Antibody variants against a Nocardia DUF2283 protein

The surface covered by this antibody Fv was a stretch of beta strands and adjoining loops, where nonpolar side chains lay among charged ones. It belonged to a DUF2283 domain-containing protein from Nocardia.

Target sequence: MTGTPQHSFIGELTWDRRADAAYLAIASGEPGPRRAASTLPVENKDGELVAALDFASDGTLLGVELLDAATQLTAAMKSAAIDITDGRPAS

Starting antibody: VH: QVQLQQSGPRLVRPSQTLSLTCAISGDSVTSSDGSWSWIRQSPSRGLEWLGRTFGDDPSDNEYAVSVKSRITVNPDTSRNQFTLQLNSVTPEDTALYYCARGGEGIAKFTFDYWGQGTLVTVSS VL: QSALTQPASVSGSPGQSITISCTGTSSDPNLLSFLTWYQQHPDKAPKVLLYYADRRLSGVSSRFSGSKSGNTASLTISGLQAEDQADYHCSSLIGNTTFVFGGGTKLTVL

Co-folded model of the target and the binder:
Amino acid sequence: MTGTPQHSFIGELTWDRRADAAYLAIASGEPGPRRAASTLPVENKDGELVAALDFASDGTLLGVELLDAATQLTAAMKSAAIDITDGRPAS
Amino acid sequence: QVQLQQSGPRLVRPSQTLSLTCAISGDSVTSSDGSWSWIRQSPSRGLEWLGRTFGDDPSDNEYAVSVKSRITVNPDTSRNQFTLQLNSVTPEDTALYYCARGGEGIAKFTFDYWGQGTLVTVSS
Amino acid sequence: QSALTQPASVSGSPGQSITISCTGTSSDPNLLSFLTWYQQHPDKAPKVLLYYADRRLSGVSSRFSGSKSGNTASLTISGLQAEDQADYHCSSLIGNTTFVFGGGTKLTVL
Repeated sequence: MTGTPQHSFIGELTWDRRADAAYLAIASGEPGPRRAASTLPVENKDGELVAALDFASDGTLLGVELLDAATQLTAAMKSAAIDITDGRPAS
Repeated sequence: QVQLQQSGPRLVRPSQTLSLTCAISGDSVTSSDGSWSWIRQSPSRGLEWLGRTFGDDPSDNEYAVSVKSRITVNPDTSRNQFTLQLNSVTPEDTALYYCARGGEGIAKFTFDYWGQGTLVTVSS
Repeated sequence: QSALTQPASVSGSPGQSITISCTGTSSDPNLLSFLTWYQQHPDKAPKVLLYYADRRLSGVSSRFSGSKSGNTASLTISGLQAEDQADYHCSSLIGNTTFVFGGGTKLTVL
């Protein structure tokens, strides 16, 4: 059995290839919607926006948006990502 | 491919309620990575965001201050659509109305798919 | 008054470069970081050109570029073509709750 213990807090990884953006959600385990109360831009040294961090009203991390996803995602992440370019696939 | 199809009456009398419907295909109104907005456009005001639903709990809906007392946006999961109700309309509510998809995670600052638009005239 | 202000019109000749400004008046520090540019042809819904101020969607021509400085975001169209004649809108999300649009800019290609 090969498991990755202690990763139950990792939620869905989605990838929109048209925007070249990916979203890594953090699972809360609590019922109900969690919405970003604040979003922090992450810029490289040249002032280019490369990521954004979402925080709930209680300050907890909701997720991370990656804005250069084809470069920023590892091969394993690309394999696991849900492609949402043309909408979410049927379940 | 995501598509948004609008329907609803094009003429509404002052003081009545404006009601429009937006049917979604290629996505779900309850999608965890989407939000669903109504936006209108007029020569005097340009594009104006009215409000959005996140698809499940209407208490989480967000509305523009300018219409907050008169607006309701309702998701309908059984028909995979969402509706606009704007109460007590006046001629200043005459506009081209769009529904649009926004993100909740990815691209939550953008509207990437739009309905075809419905020109609503509010007139005696 | 909108929190985002655009000139009502701009014009240019084919082959030239033009710039459309979008100036913010909100105190939200992220107003311009999360700004979207839309192109809207007559009788059509707006479509996204740039998001996050300067990032192009796949399929958008590299003739369209964005920048920001101070409280102003700019859309630049190089190598202007007749098909670029359209309305251009900027938008952002204030306080993570409220979308705002600029007043729109009509681009005329002479």

Every structure and binding effect that follows was computed, and none was measured. HC and LC mark the antibody's heavy and light chains, each numbered sequentially.

1. We began with HC K108Y in CDR-H3, where the lysine formed a hydrogen bond with target Thr39 and a salt bridge with target Asp54. For this variant, predicted binding deteriorated relative to the start. The tyrosine lost both interactions and only grazed target Ala36, suggesting that a neutral ring could not stand in for a flexible, positively charged side chain.

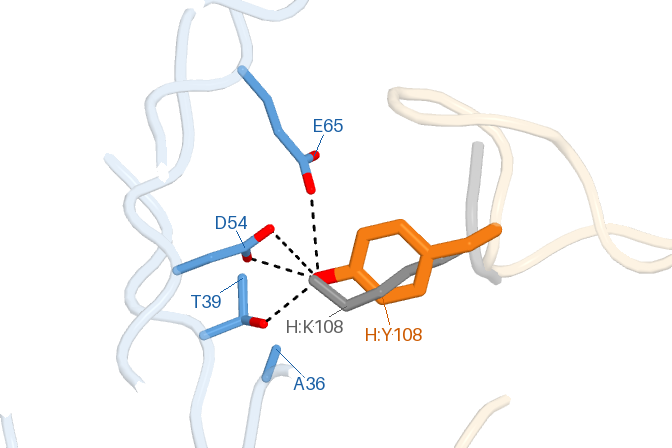
HC K108Y is shown with the old side chain in gray, the new one in orange, and target Ala36, Thr39, Asp54 and Glu65 in blue. Only one of the repeated predictions is pictured each time, with dashes for its possible hydrogen bonds; the discussion ignores those that don't recur across predictions.

2. HC S31R replaced a CDR-H1 serine that brushed target Arg88. Modelled binding held about steady against the starting design, which we kept. The arginine found no lasting partner on the target, so its added charge probably had little to contribute.

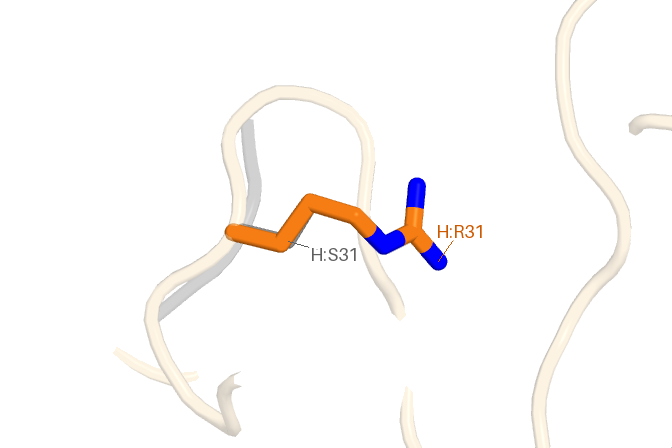
HC S31R is shown with the old binder laid onto the new pose.

3. LC N96H changed a CDR-L3 asparagine that rested against target Ala37 and Ser38 and hydrogen-bonded to target Thr39. The mutation had essentially no effect on predicted binding and was set aside. Histidine kept those contacts, added packing against target Ala36 and Thr39, and bonded to the Ala36 backbone. Either polar side chain apparently served, and the extra contacts brought no clear advantage.

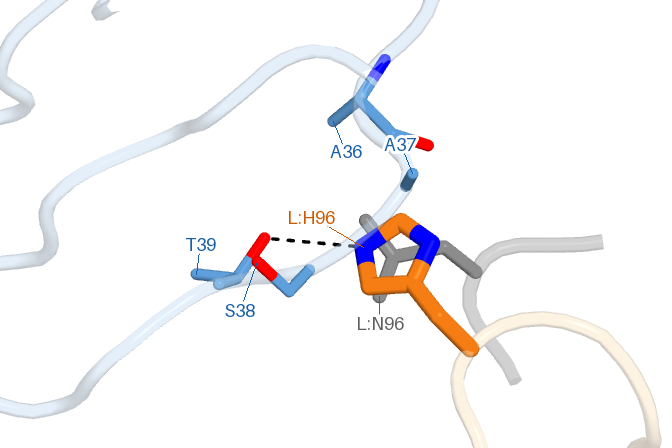
LC N96H is shown beside target Ala36, Ala37, Ser38 and Thr39.

4. Next came LC S33T, at a CDR-L1 serine lying against target Pro41. Computed affinity turned out higher, making this the best design so far. Threonine reached target Leu49 as well as Pro41, and its extra methyl group plausibly suited that nonpolar patch. Salt bridges also changed and may have mattered: HC Asp112 paired with target Arg18 and LC Arg55 with target Asp68, while LC Lys68 let go of target Glu43.

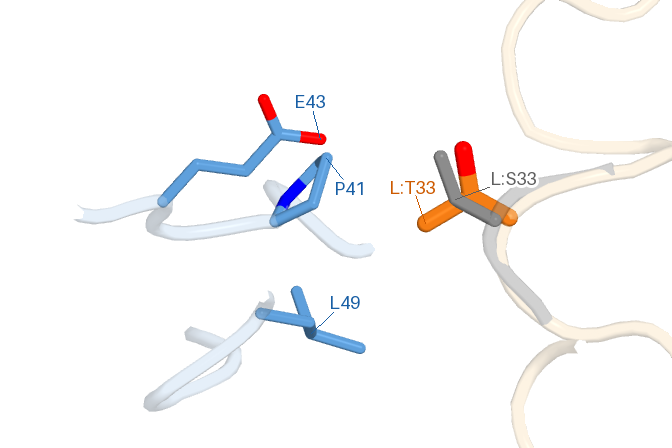
LC S33T is shown with target Pro41, Glu43 and Leu49.

5. On that background, LC L57D replaced a CDR-L2 leucine nestled against target Arg18 and Ala19. The variant was expected to bind more weakly than the best design so far. Aspartate made no persistent contact, despite the nearby arginine, and the antibody shifted on the target. This loop seemed to favor nonpolar packing here over a short, charged side chain.

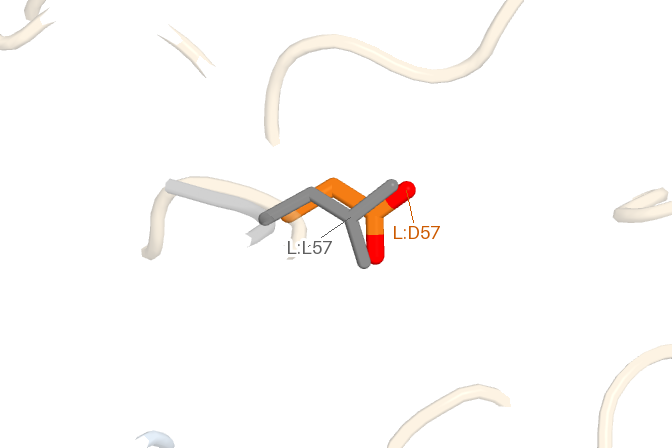
LC L57D is shown with the old binder superimposed on the new pose.

6. HC S31N returned to the serine at the fringe of target Arg88. The modelled interaction was largely unaffected, so serine stayed. Asparagine lay against that arginine and hydrogen-bonded to it, but perhaps the bond merely replaced one with water. Together with round 2, this suggested a tolerant position.

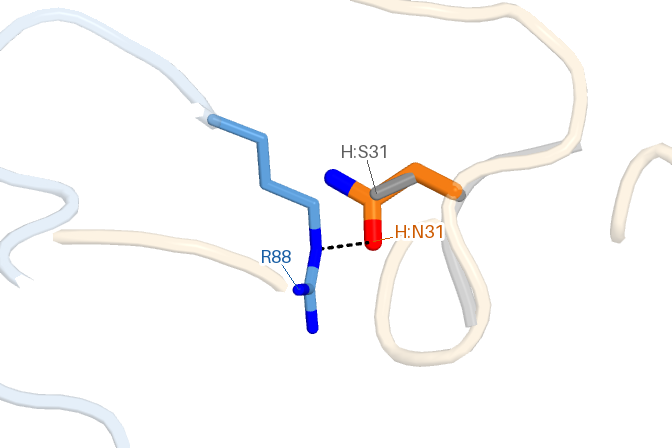
HC S31N is shown next to target Arg88.

7. LC Y52L altered a CDR-L2 tyrosine that sat against target Leu49, Glu65 and Leu67 and hydrogen-bonded to the glutamate. For this variant, binding was predicted to deteriorate. The new side chain still met both target leucines, but it lost Glu65 and the pose moved. Nonpolar contact alone was apparently insufficient.

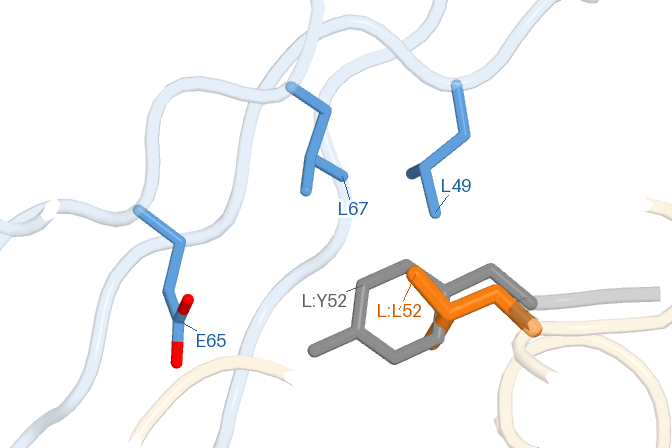
LC Y52L is shown with target Leu49, Glu65 and Leu67.

8. LC R55K exchanged one positive residue for another in CDR-L2. The arginine had hydrogen-bonded to the target backbone at Leu49 and Leu67, leaned on Leu67, and formed a salt bridge with target Asp68. Predicted binding improved over the best design so far, and we carried LC S33T/R55K forward. Lysine kept the Leu49 backbone bond and lay against both leucines, giving up the Leu67 bond and the salt bridge. Elsewhere, the HC Ala107 backbone gained a hydrogen bond to target Glu65. The slimmer side chain may have fitted the leucines better, though the contacts did not settle the matter.

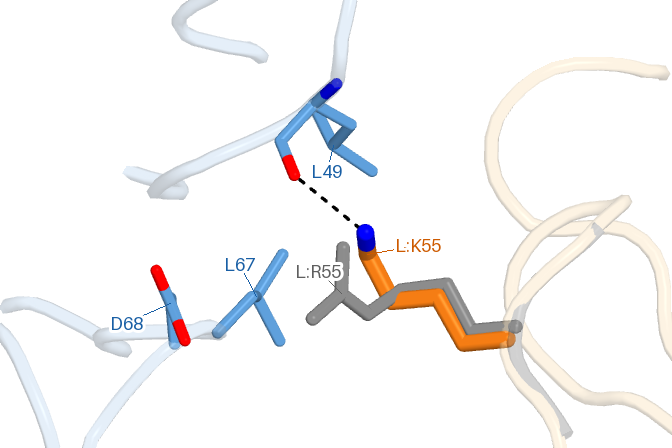
LC R55K is shown beside target Leu49, Leu67 and Asp68.

9. LC Y52S revisited the tyrosine spanning target Leu49, Glu65 and Leu67. The mutation weakened modelled binding. Serine only skimmed Leu49, and HC Ile106 also lost its packing against target Asp16 and Ala21. A hydroxyl on so short a side chain probably could not reach the glutamate, and nothing replaced the ring.

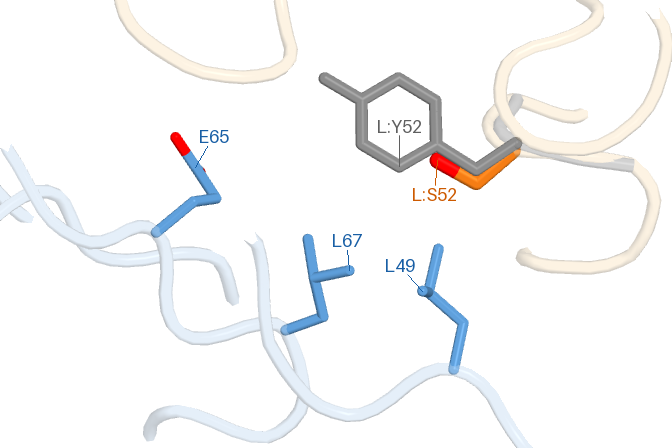
LC Y52S is shown with target Leu49, Glu65 and Leu67.

10. HC F109L changed a CDR-H3 phenylalanine resting on target Thr39. Computed affinity came out lower. Leucine held no stable contact with the target, and nearby HC Ile106 lost contact with target Asp16 and Ala22. The ring likely supplied reach and helped seat the loop.

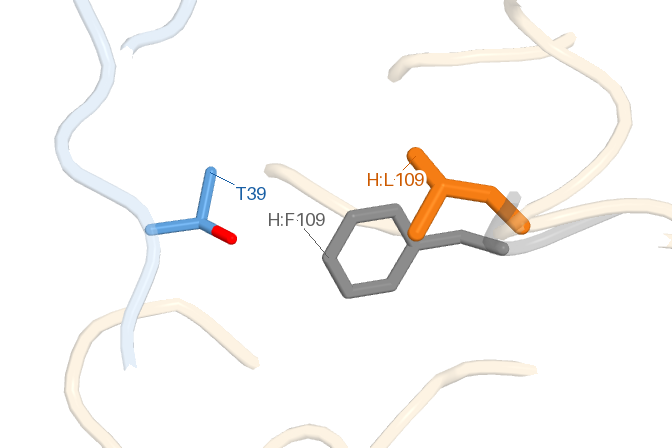
HC F109L is shown near target Thr39.

11. LC Y51W replaced a framework tyrosine that touched target Ala19 and hydrogen-bonded to its backbone. This variant was expected to bind less tightly than the best design so far. Tryptophan contacted target Ala19 and Ala21 without that bond, and the link from HC Ala107 to target Glu65 disappeared. The larger ring may have crowded its neighbors.

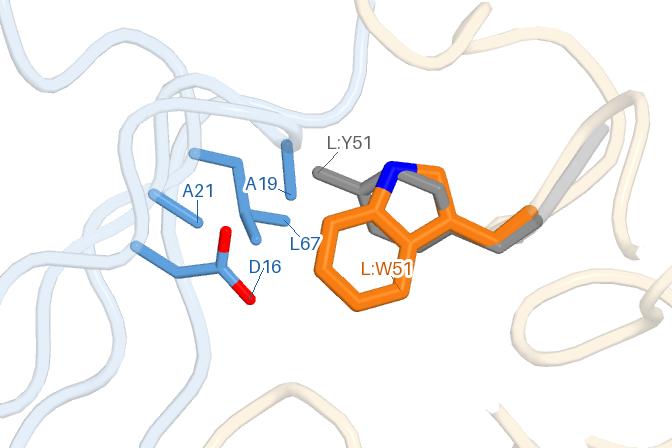
LC Y51W is shown among target Asp16, Ala19, Ala21 and Leu67.

12. LC Y52H put histidine in place of the tyrosine that bonded to target Glu65 and covered target Leu49 and Leu67. The predicted interaction suffered. Histidine retained the hydrogen bond and both leucine contacts, but no longer packed against the glutamate, and HC Ile106 again lost target Asp16 and Ala21. Taken with rounds 7 and 9, this suggested that the site needed tyrosine's length, ring and hydroxyl together.

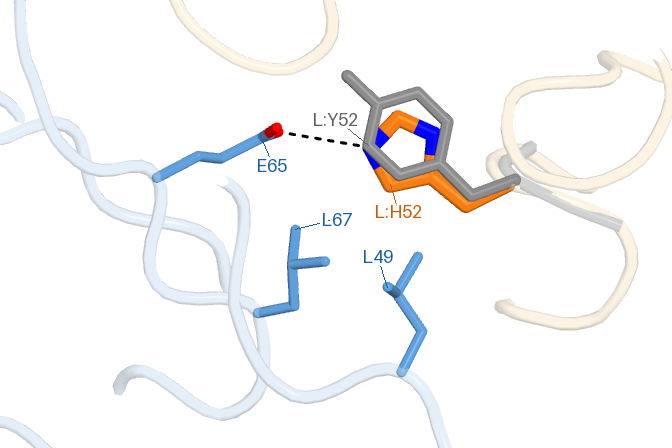
LC Y52H is shown with target Leu49, Glu65 and Leu67.

13. HC K108P returned to the lysine that engaged target Thr39 and Asp54. For this variant, predicted binding deteriorated sharply. Proline made only glancing contact with target Glu65. Like tyrosine in round 1, it gave up the lysine's polar interactions, and its constrained backbone may also have distorted CDR-H3.

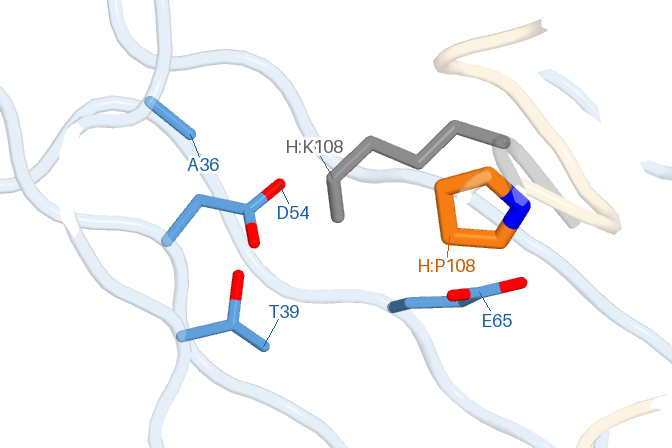
HC K108P is shown with target Ala36, Thr39, Asp54 and Glu65.

14. HC G34Y replaced a CDR-H1 glycine that had no consistent contact with the target. Modelled binding improved over the best design so far, and the mutation joined LC S33T/R55K. Tyrosine only brushed target Ile84, while HC Ser32 lost its hydrogen bond to target Arg88. These contacts did not explain the gain, although replacing a flexible glycine might have steadied the loop.

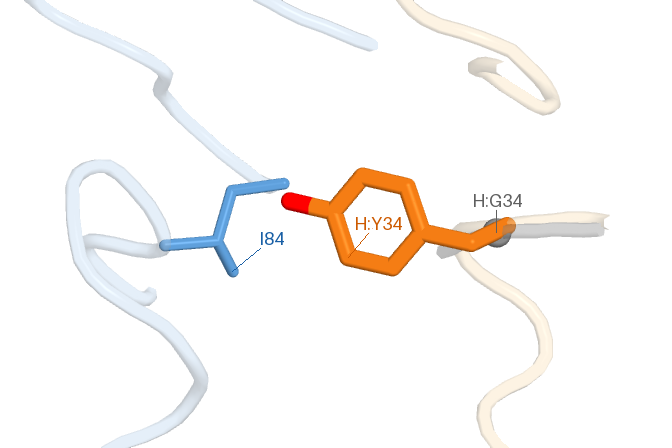
HC G34Y is shown near target Ile84.

15. LC Y51I revisited the framework tyrosine bonded to the backbone of target Ala19. The mutation left predicted binding about the same and was not kept. Isoleucine scarcely reached Ala19, but LC Lys55 left target Leu49 and bonded to the target backbone at Ala19 and Leu67. That rearrangement may have compensated, implying that tryptophan's difficulty in round 11 involved its bulk as well as the missing bond.

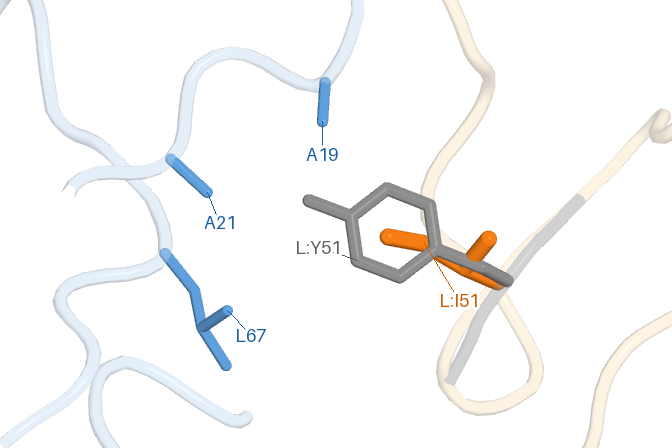
LC Y51I is shown beside target Ala19, Ala21 and Leu67.

The best design overall combined HC G34Y with LC S33T/R55K. It was predicted to bind far better than the start, and its interface was modelled with confidence.

Final antibody: VH: QVQLQQSGPRLVRPSQTLSLTCAISGDSVTSSDYSWSWIRQSPSRGLEWLGRTFGDDPSDNEYAVSVKSRITVNPDTSRNQFTLQLNSVTPEDTALYYCARGGEGIAKFTFDYWGQGTLVTVSS VL: QSALTQPASVSGSPGQSITISCTGTSSDPNLLTFLTWYQQHPDKAPKVLLYYADKRLSGVSSRFSGSKSGNTASLTISGLQAEDQADYHCSSLIGNTTFVFGGGTKLTVL

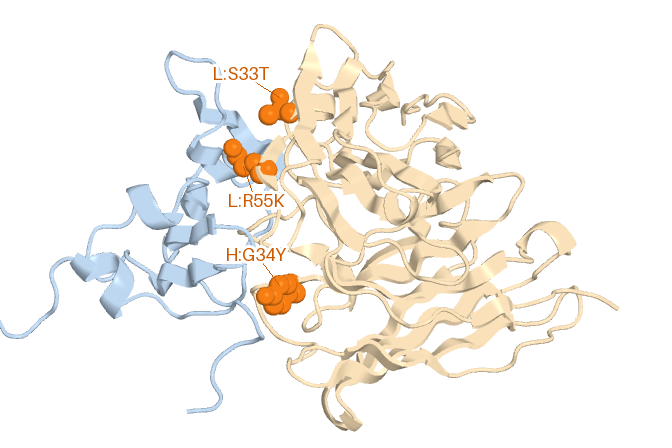
The final complex is shown with the target in pale blue, the binder in pale orange, and side chains that differ from the start as orange spheres.

So what did this target want from a binder? In CDR-H3, the predictions favored HC Lys108, whose positive tip reached target Thr39 and Asp54, and the aromatic HC Phe109 beside it. HC Ile106 covered the target around Trp15 and Tyr23, though it was never varied. In CDR-H1, tyrosine was preferred to glycine at HC 34, for uncertain reasons.

On the light chain, the predictions favored LC Tyr52 across target Leu49, Glu65 and Leu67, with LC Thr33 and LC Lys55 adding packing around Leu49. They also favored the nonpolar LC Leu57 against target Arg18 and Ala19.

They argued against removing the charge at HC 108, especially with proline, shrinking the aromatic residues at HC 109 or LC 52, and placing aspartate at LC 57 or tryptophan at LC 51. Extra hydrogen bonds at HC 31 and LC 96 brought no clear predicted benefit.